How can a small helical protein grip a sheet that mixes oily and polar side chains? The target, an N-acetyltransferase domain-containing protein from Erysipelotrichaceae, presents phenylalanines and isoleucines beside threonines, a glutamine and glutamates. A binder has to cover the former without depriving the latter of hydrogen-bonding partners. All structures and outcomes here come from computer prediction, and none has been tested experimentally.

Target: MKETNEWVLTEVMDPQEKIDVARLILEDLPEWFGIESARNEYIQQAADQRVWSCKIKEQPLGFISLKRTGNATGEVAVVGVSKEMHRKRIGAALLAALEEGAREEGMEFLQVKTVKLGTDPNYDRTNLFYQRQGFMEFECFPELWDPGNPCQIYIKSLIKN

Starting binder: MSEEEKEKLREKLRDHFPNQPEILKSKIAKSSSSSSSESESEIYEKILEEKVEKALKILLKQQ

Co-folded model of the target and the binder:
């Protein structure tokens, strides 16, 4: 087997490891997660969600979390990828793993919330990422979060023929 | 898609949105302040069905 510095994707099962991975990644991404109270809430909530991470030699470089919203429905609660790895398609791999896990649980659609396209260049890239992954705009809720961060909701079907 | 399959999807969407009260709550409060004839419960159900139908149309485009 040739030696490579390839990342490995796994599901994180230990609740404390979920918190540790979320903290490590999100605290290094202040441009997206700069509001401390919101960041801490995402970190603590990870313990009760399904989490996948990408690692190189045990170093977490990204993670994604799945929240159940109904009997057949879920939400991409958080996705974070270390800045060094933003151009390595790690986000797409994490989302694919989350979608597979969601299908295994019988979920038929996903939702995700992000800052509306046209508000912040960092979140513009996030919006385009979700669109490329097949999410469709559902509705923008300008008052759901603070006024400077209009909340765009996307949805995607998990049903394949 | 059959009408039966559509109704099953509506039921799943009705289960999803009540667990998202922030999406429904601000519009309920706004409607209550502007209308005296409808109860809060009636306004909630109307908004819920609007979101369910909107989501259904979007998800059917992906089928």

Every substitution is in this three-helix binder. Each mutant is compared with its parent, the best design so far.

## Mutant 1

Q: Tell me plainly, is H16T+Q20T predicted to help or harm binding?

A: It is predicted to harm it greatly, leaving no reliable complex. The parent's H16, in helix 1, hydrogen-bonds to target T69 and Q111 and rests against T73 and F109. Its loop residue Q20 bonds to target Q111 and K113. Threonines may be too short to reach these partners.

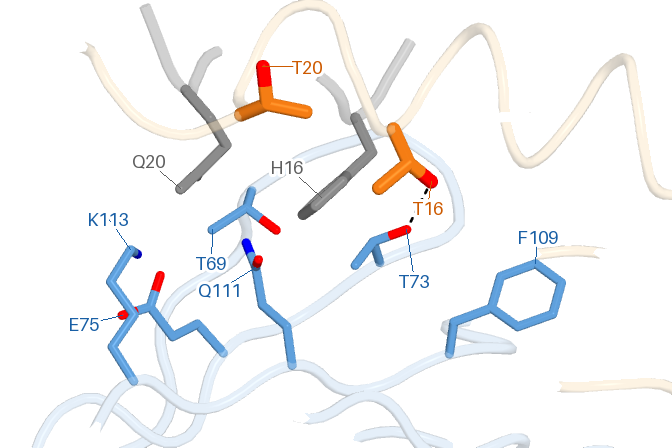
H16T+Q20T near target T69, Q111 and K113, with old side chains gray, new ones orange and target residues blue. Only one of the repeated predictions is pictured each time, with dashes for its possible hydrogen bonds; the text follows the consensus of the predictions, so the two can differ.

## Mutant 2

Q: Would F17L+K54L bind any differently from the parent?

A: Yes, far more weakly in the prediction, with no settled placement. Both original residues touch target F138, and K54, in helix 3, also bonds to its backbone and forms a salt bridge with target E139. Leucines supply neither an aromatic ring nor a charge, and either loss could matter.

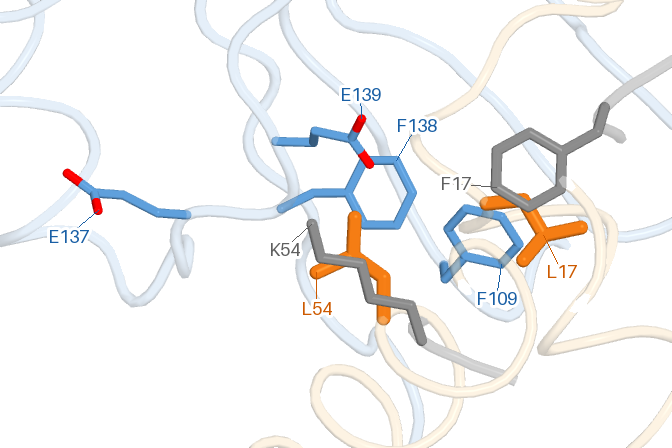
F17L+K54L near target F138 and E139.

## Mutant 3

Q: Is binding enhanced by K12Y+I28V+S33K?

A: No, predicted binding is sharply diminished and the docking uncertain. Of the three, only K12 steadily touches the target, lying against A72 and pairing with E108. Tyrosine cannot make that salt bridge, though the two helix 2 substitutions might also disturb the fold.

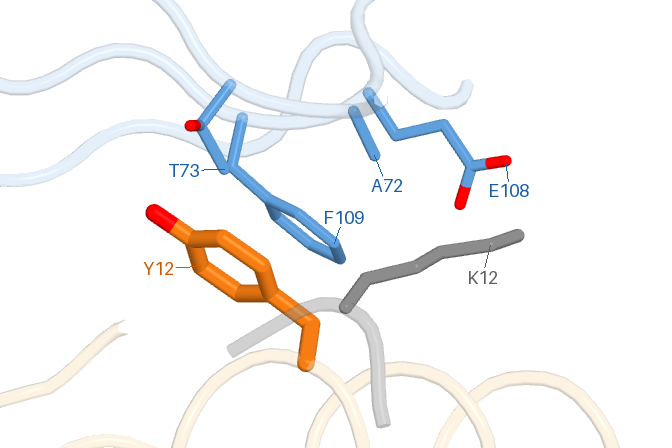
K12Y near target A72 and E108.

## Mutant 4

Q: Before I order D15K+A55S, does it hurt binding?

A: Yes, modelled binding suffers badly, and no dependable arrangement emerges. The parent's D15 accepts a hydrogen bond from the backbone of target N71, which a lysine side chain cannot do. Serine also brings a hydroxyl to where A55 meets target F138, perhaps an awkward spot for polarity.

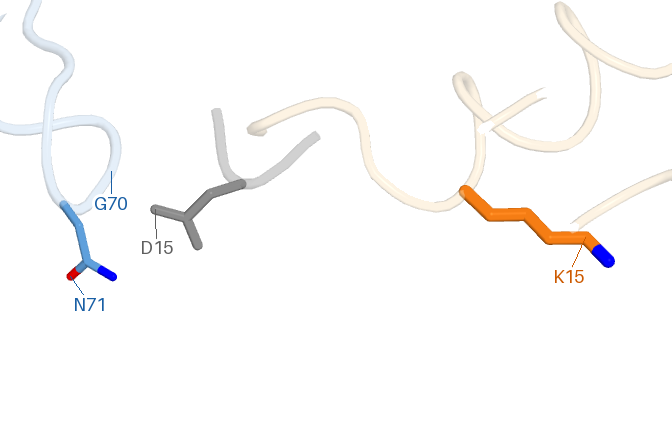
D15K near target G70 and N71.

## Mutant 5

Q: What would you expect L13N+F17Y+K54M to do to binding strength?

A: Probably weaken it greatly, as the complex is no longer predicted with confidence. The parent's L13 and F17 cover target F109 and F138, and both become more polar. Methionine also removes the charge that K54 offers target E139. The three effects cannot be separated.

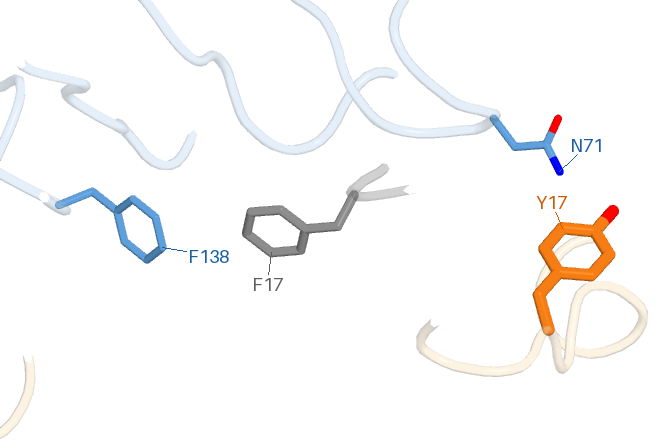
F17Y near target N71 and F138.

## Mutant 6

Q: Does K51E+Q63M leave binding intact?

A: No, it severely impairs predicted binding, and the binder's position becomes unclear. The parent's K51 lies along target F138 and F141 and pairs with E139, which a glutamate would plausibly repel. The terminal Q63 also gives up the amide suited to bonding with target S157.

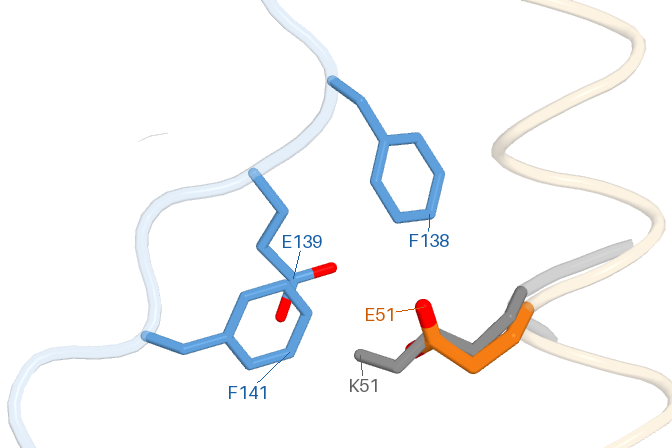
K51E near target F138, E139 and F141.

## Mutant 7

Q: Put plainly, does D15E+E22D+E38L help or harm?

A: It helps predicted binding, and this mutant becomes the parent. E15 keeps the bond to the backbone of target N71 and now also nestles against G70 and N71, perhaps thanks to its extra carbon. D22 still touches target L144, while position 38 stays out of steady contact. Elsewhere, binder K27 gains target F141 and binder K61 leaves target M136. No single substitution can claim the gain.

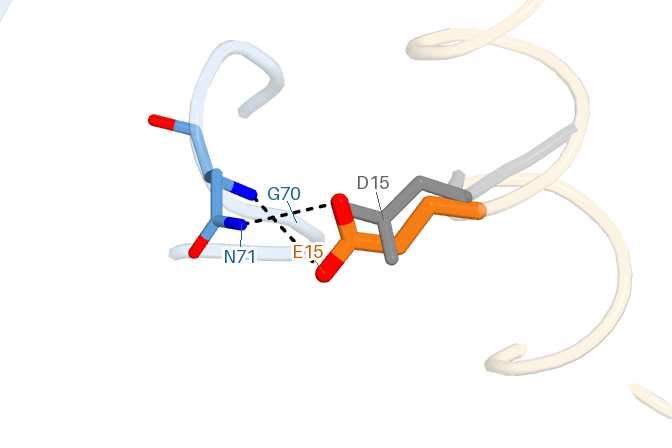
D15E near target G70 and N71.

## Mutant 8

Q: Would Q62M+Q63N change how the parent binds?

A: Yes, it is predicted to bind more weakly. M62 keeps the packing of Q62 against target M136, K156 and S157, but loses its hydrogen bonds to the G134 and S157 backbone. Position 63 only grazes the target before and after, so those lost bonds are the likelier cause.

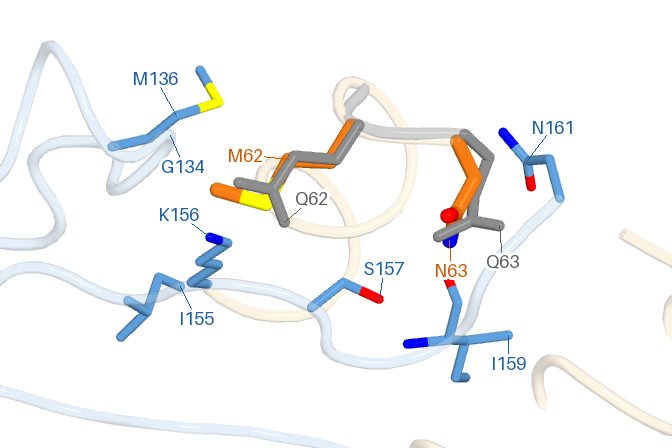
Q62M+Q63N near target G134, M136 and S157.

## Mutant 9

Q: Does E15N+H16T+I58N enhance binding?

A: No, computed binding falls steeply, with no trustworthy complex. The parent's E15, which meets target N71, is shortened, and the H16 ring disappears again. Asparagine also replaces I58, which covers target M136, F138 and I155, an oily patch probably ill suited to an amide.

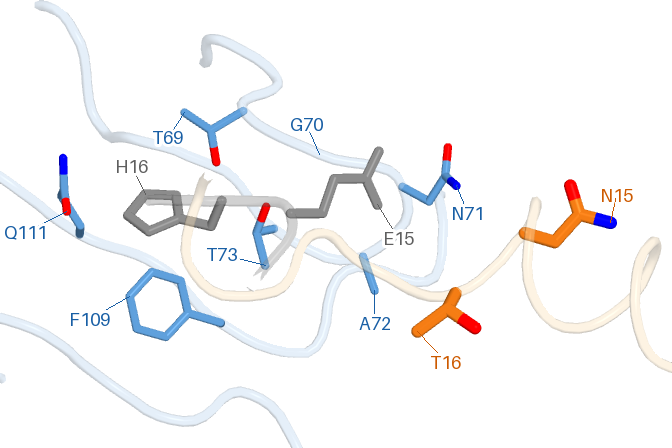
E15N+H16T near target T69, N71 and Q111.

## Mutant 10

Q: Before K51R+Q62N goes on the order sheet, does it hurt binding?

A: Yes, predicted binding suffers heavily. R51 keeps the salt bridge with target E139 but leaves F138. The shorter N62 touches only target M136, losing both backbone bonds. Binder Q20, I23 and K54 also lose links to target K113, I153 and E139, respectively. Preserving charge and amide chemistry seems insufficient when shape and reach change.

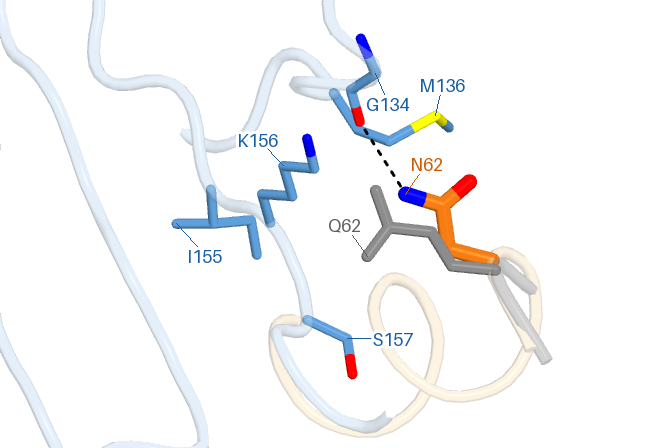
Q62N near target G134, M136 and S157.

## Mutant 11

Q: Kindly tell me, what should F17M+Q62F+Q63E do to binding?

A: Probably weaken it a great deal, since no convincing docking is predicted. Binder F17 gives up the ring that meets target F138, and phenylalanine cannot reproduce the side-chain bonds of Q62 to target G134 and S157. Position 63 has little contact to lose in this parent.

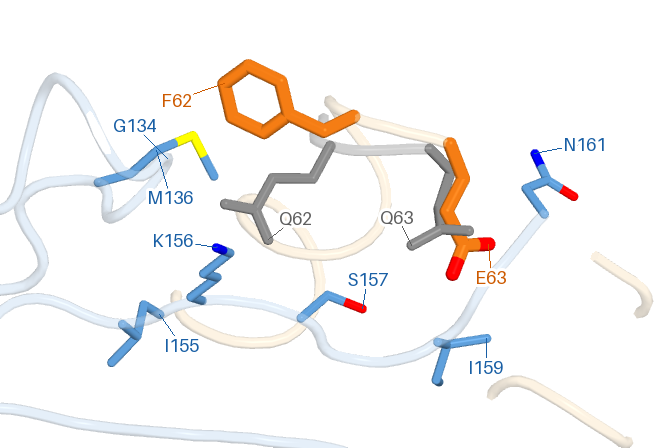
Q62F+Q63E near target G134, M136 and S157.

## Mutant 12

Q: Does binding stay intact with H16F+Q20L?

A: No, predicted binding is impaired. F16 packs against target T73, F109, L110, Q111 and I155, and its backbone bonds to Q111, but the histidine's side-chain bonds are gone. L20 loses steady contact. Binder L9 gains target F109, while binder N19, I23 and K27 lose links to target T69, I153 and E139. The added packing apparently cannot repay these losses.

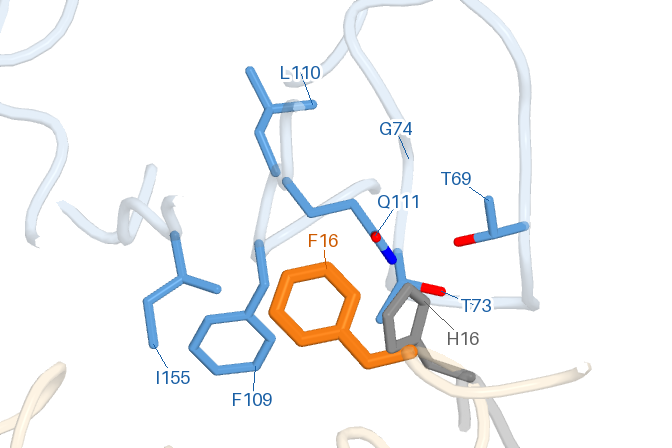
H16F near target T69, F109, Q111 and I155.

## Mutant 13

Q: Tell me plainly, does F17Q+A55G+Q63T help or harm?

A: It harms predicted binding severely, and the binder finds no clear seat. Its F17 and A55 both rest on target F138, so one nonpolar contact turns polar and the other loses its methyl. Glycine may also loosen helix 3.

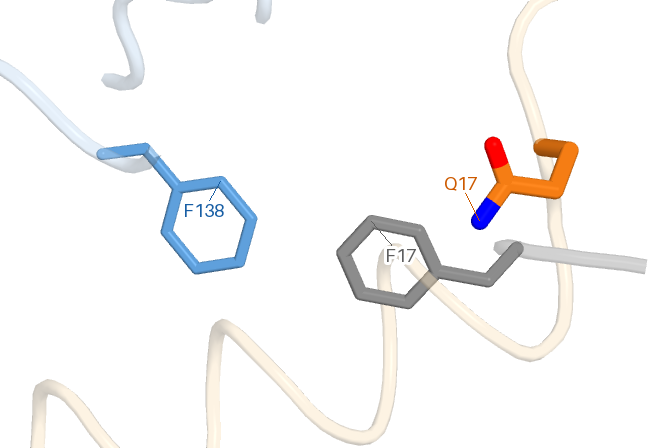
F17Q near target F138.

## Mutant 14

Q: Would M1W+E15W+H16E bind differently from the parent?

A: Yes, much more weakly by prediction, with its orientation unresolved. Binder M1 only brushes target I159, so the other two are likelier causes. Tryptophan removes the carboxylate that meets target N71, and glutamate puts a negative charge where the H16 ring lies against target F109.

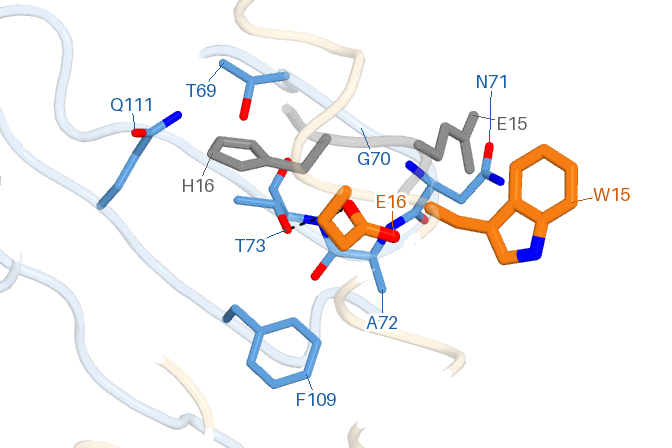
E15W+H16E near target N71, F109 and Q111.

## Mutant 15

Q: Is binding enhanced by H16Y+Q20L+S26D?

A: No, it is greatly diminished in the model, which yields no credible complex. The parent's bonding pair at target Q111, H16 and Q20, is replaced again. Aspartate also arrives where S26 skims target E143. Repulsion there, or tyrosine's extra hydroxyl, might explain why this fares worse than H16F+Q20L.

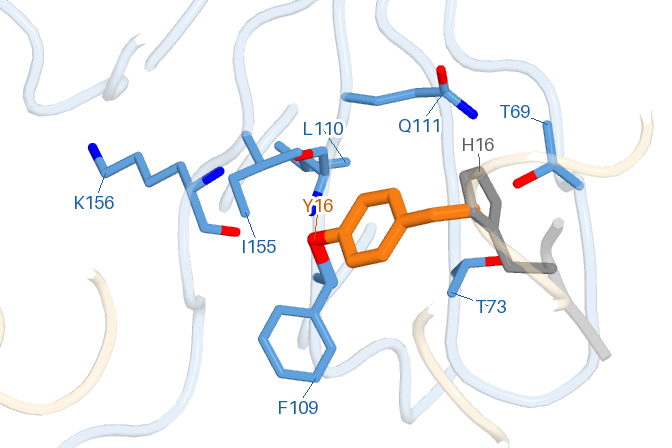
H16Y near target T69, F109 and Q111.

## Mutant 16

Q: Before I order P18Q+S26V, will it hurt binding?

A: No, it is predicted to help greatly, and this mutant becomes the parent. In helix 2, V26 packs against target E143 and L144, where serine hardly made contact, although binder Q20 loses its bond to target K113. Valine's methyl groups plausibly suit the leucine. Position 18 has no steady contact either way, but removing proline could alter helix 1, so valine cannot take sole credit.

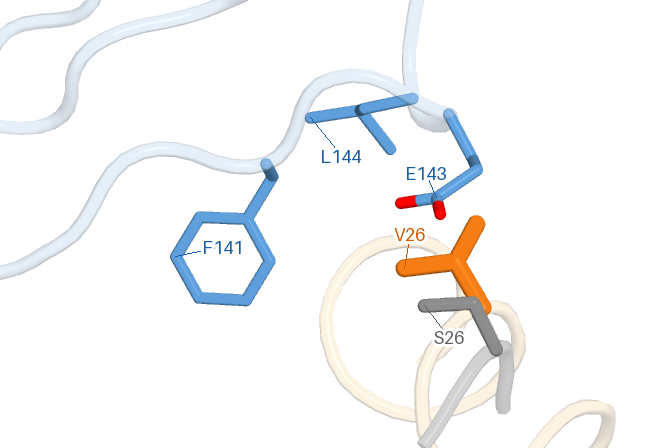
S26V near target F141, E143 and L144.

## Mutant 17

Q: What do you expect K12S+E15H+I23Q to do to binding strength?

A: Probably weaken it, according to the prediction. S12 trades the salt bridge with target E108 for a hydrogen bond and leaves A72. H15 keeps its contacts and adds a bond to target N71. Q23 still touches target F141 and I153, but swaps packing on K113 for a bond to Q111. Binder M1 and L9 gain target I159, while V26 and K30 lose target E143 and K27 loses target F141. These losses appear to outweigh the new bonds.

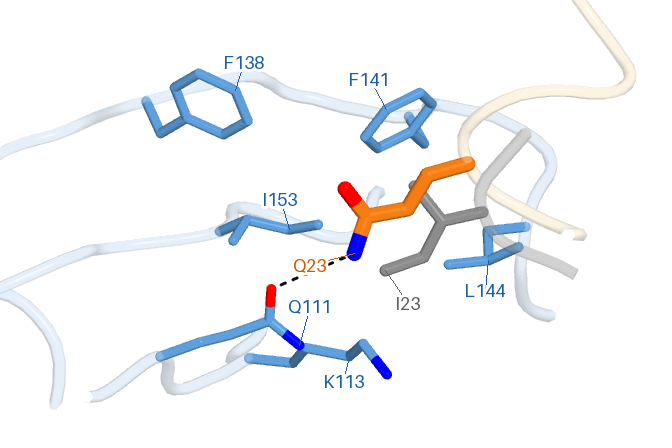
I23Q near target Q111, K113, F141 and I153.

## What the target wants

The best design is mutant 16, which carries D15E+P18Q+E22D+S26V+E38L. It has a confidently modelled interface and is predicted to bind far better than the starting binder.

Final binder: MSEEEKEKLREKLREHFQNQPDILKVKIAKSSSSSSSLSESEIYEKILEEKVEKALKILLKQQ

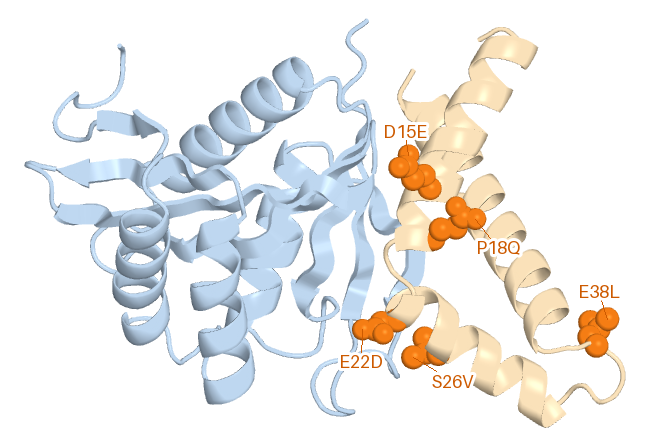
The final complex, with the target pale blue, the binder pale orange and side chains that differ from the start as orange spheres.

Because substitutions always come in groups, the lessons for individual positions are inferences. The predictions favor a nonpolar center, with binder L13 and L59 on target F109, binder F17, A55 and I58 around target F138, and binder I23 on target F141 and I153. Binder V26 extends this cover to target L144.

Around that center, they favor polar side chains with the right reach: binder E15 at the target N71 backbone, H16 at target T69 and Q111, Q20 at target Q111, and Q62 at the target G134 and S157 backbone. Lysines suit the target's glutamates, with binder K12 meeting E108, K27, K51 and K54 meeting E139, and K30 meeting E143.

The predictions argue against adding polarity to the oily center, removing or reversing those lysine charges, and shortening binder H16, Q20 or Q62 or making them nonpolar.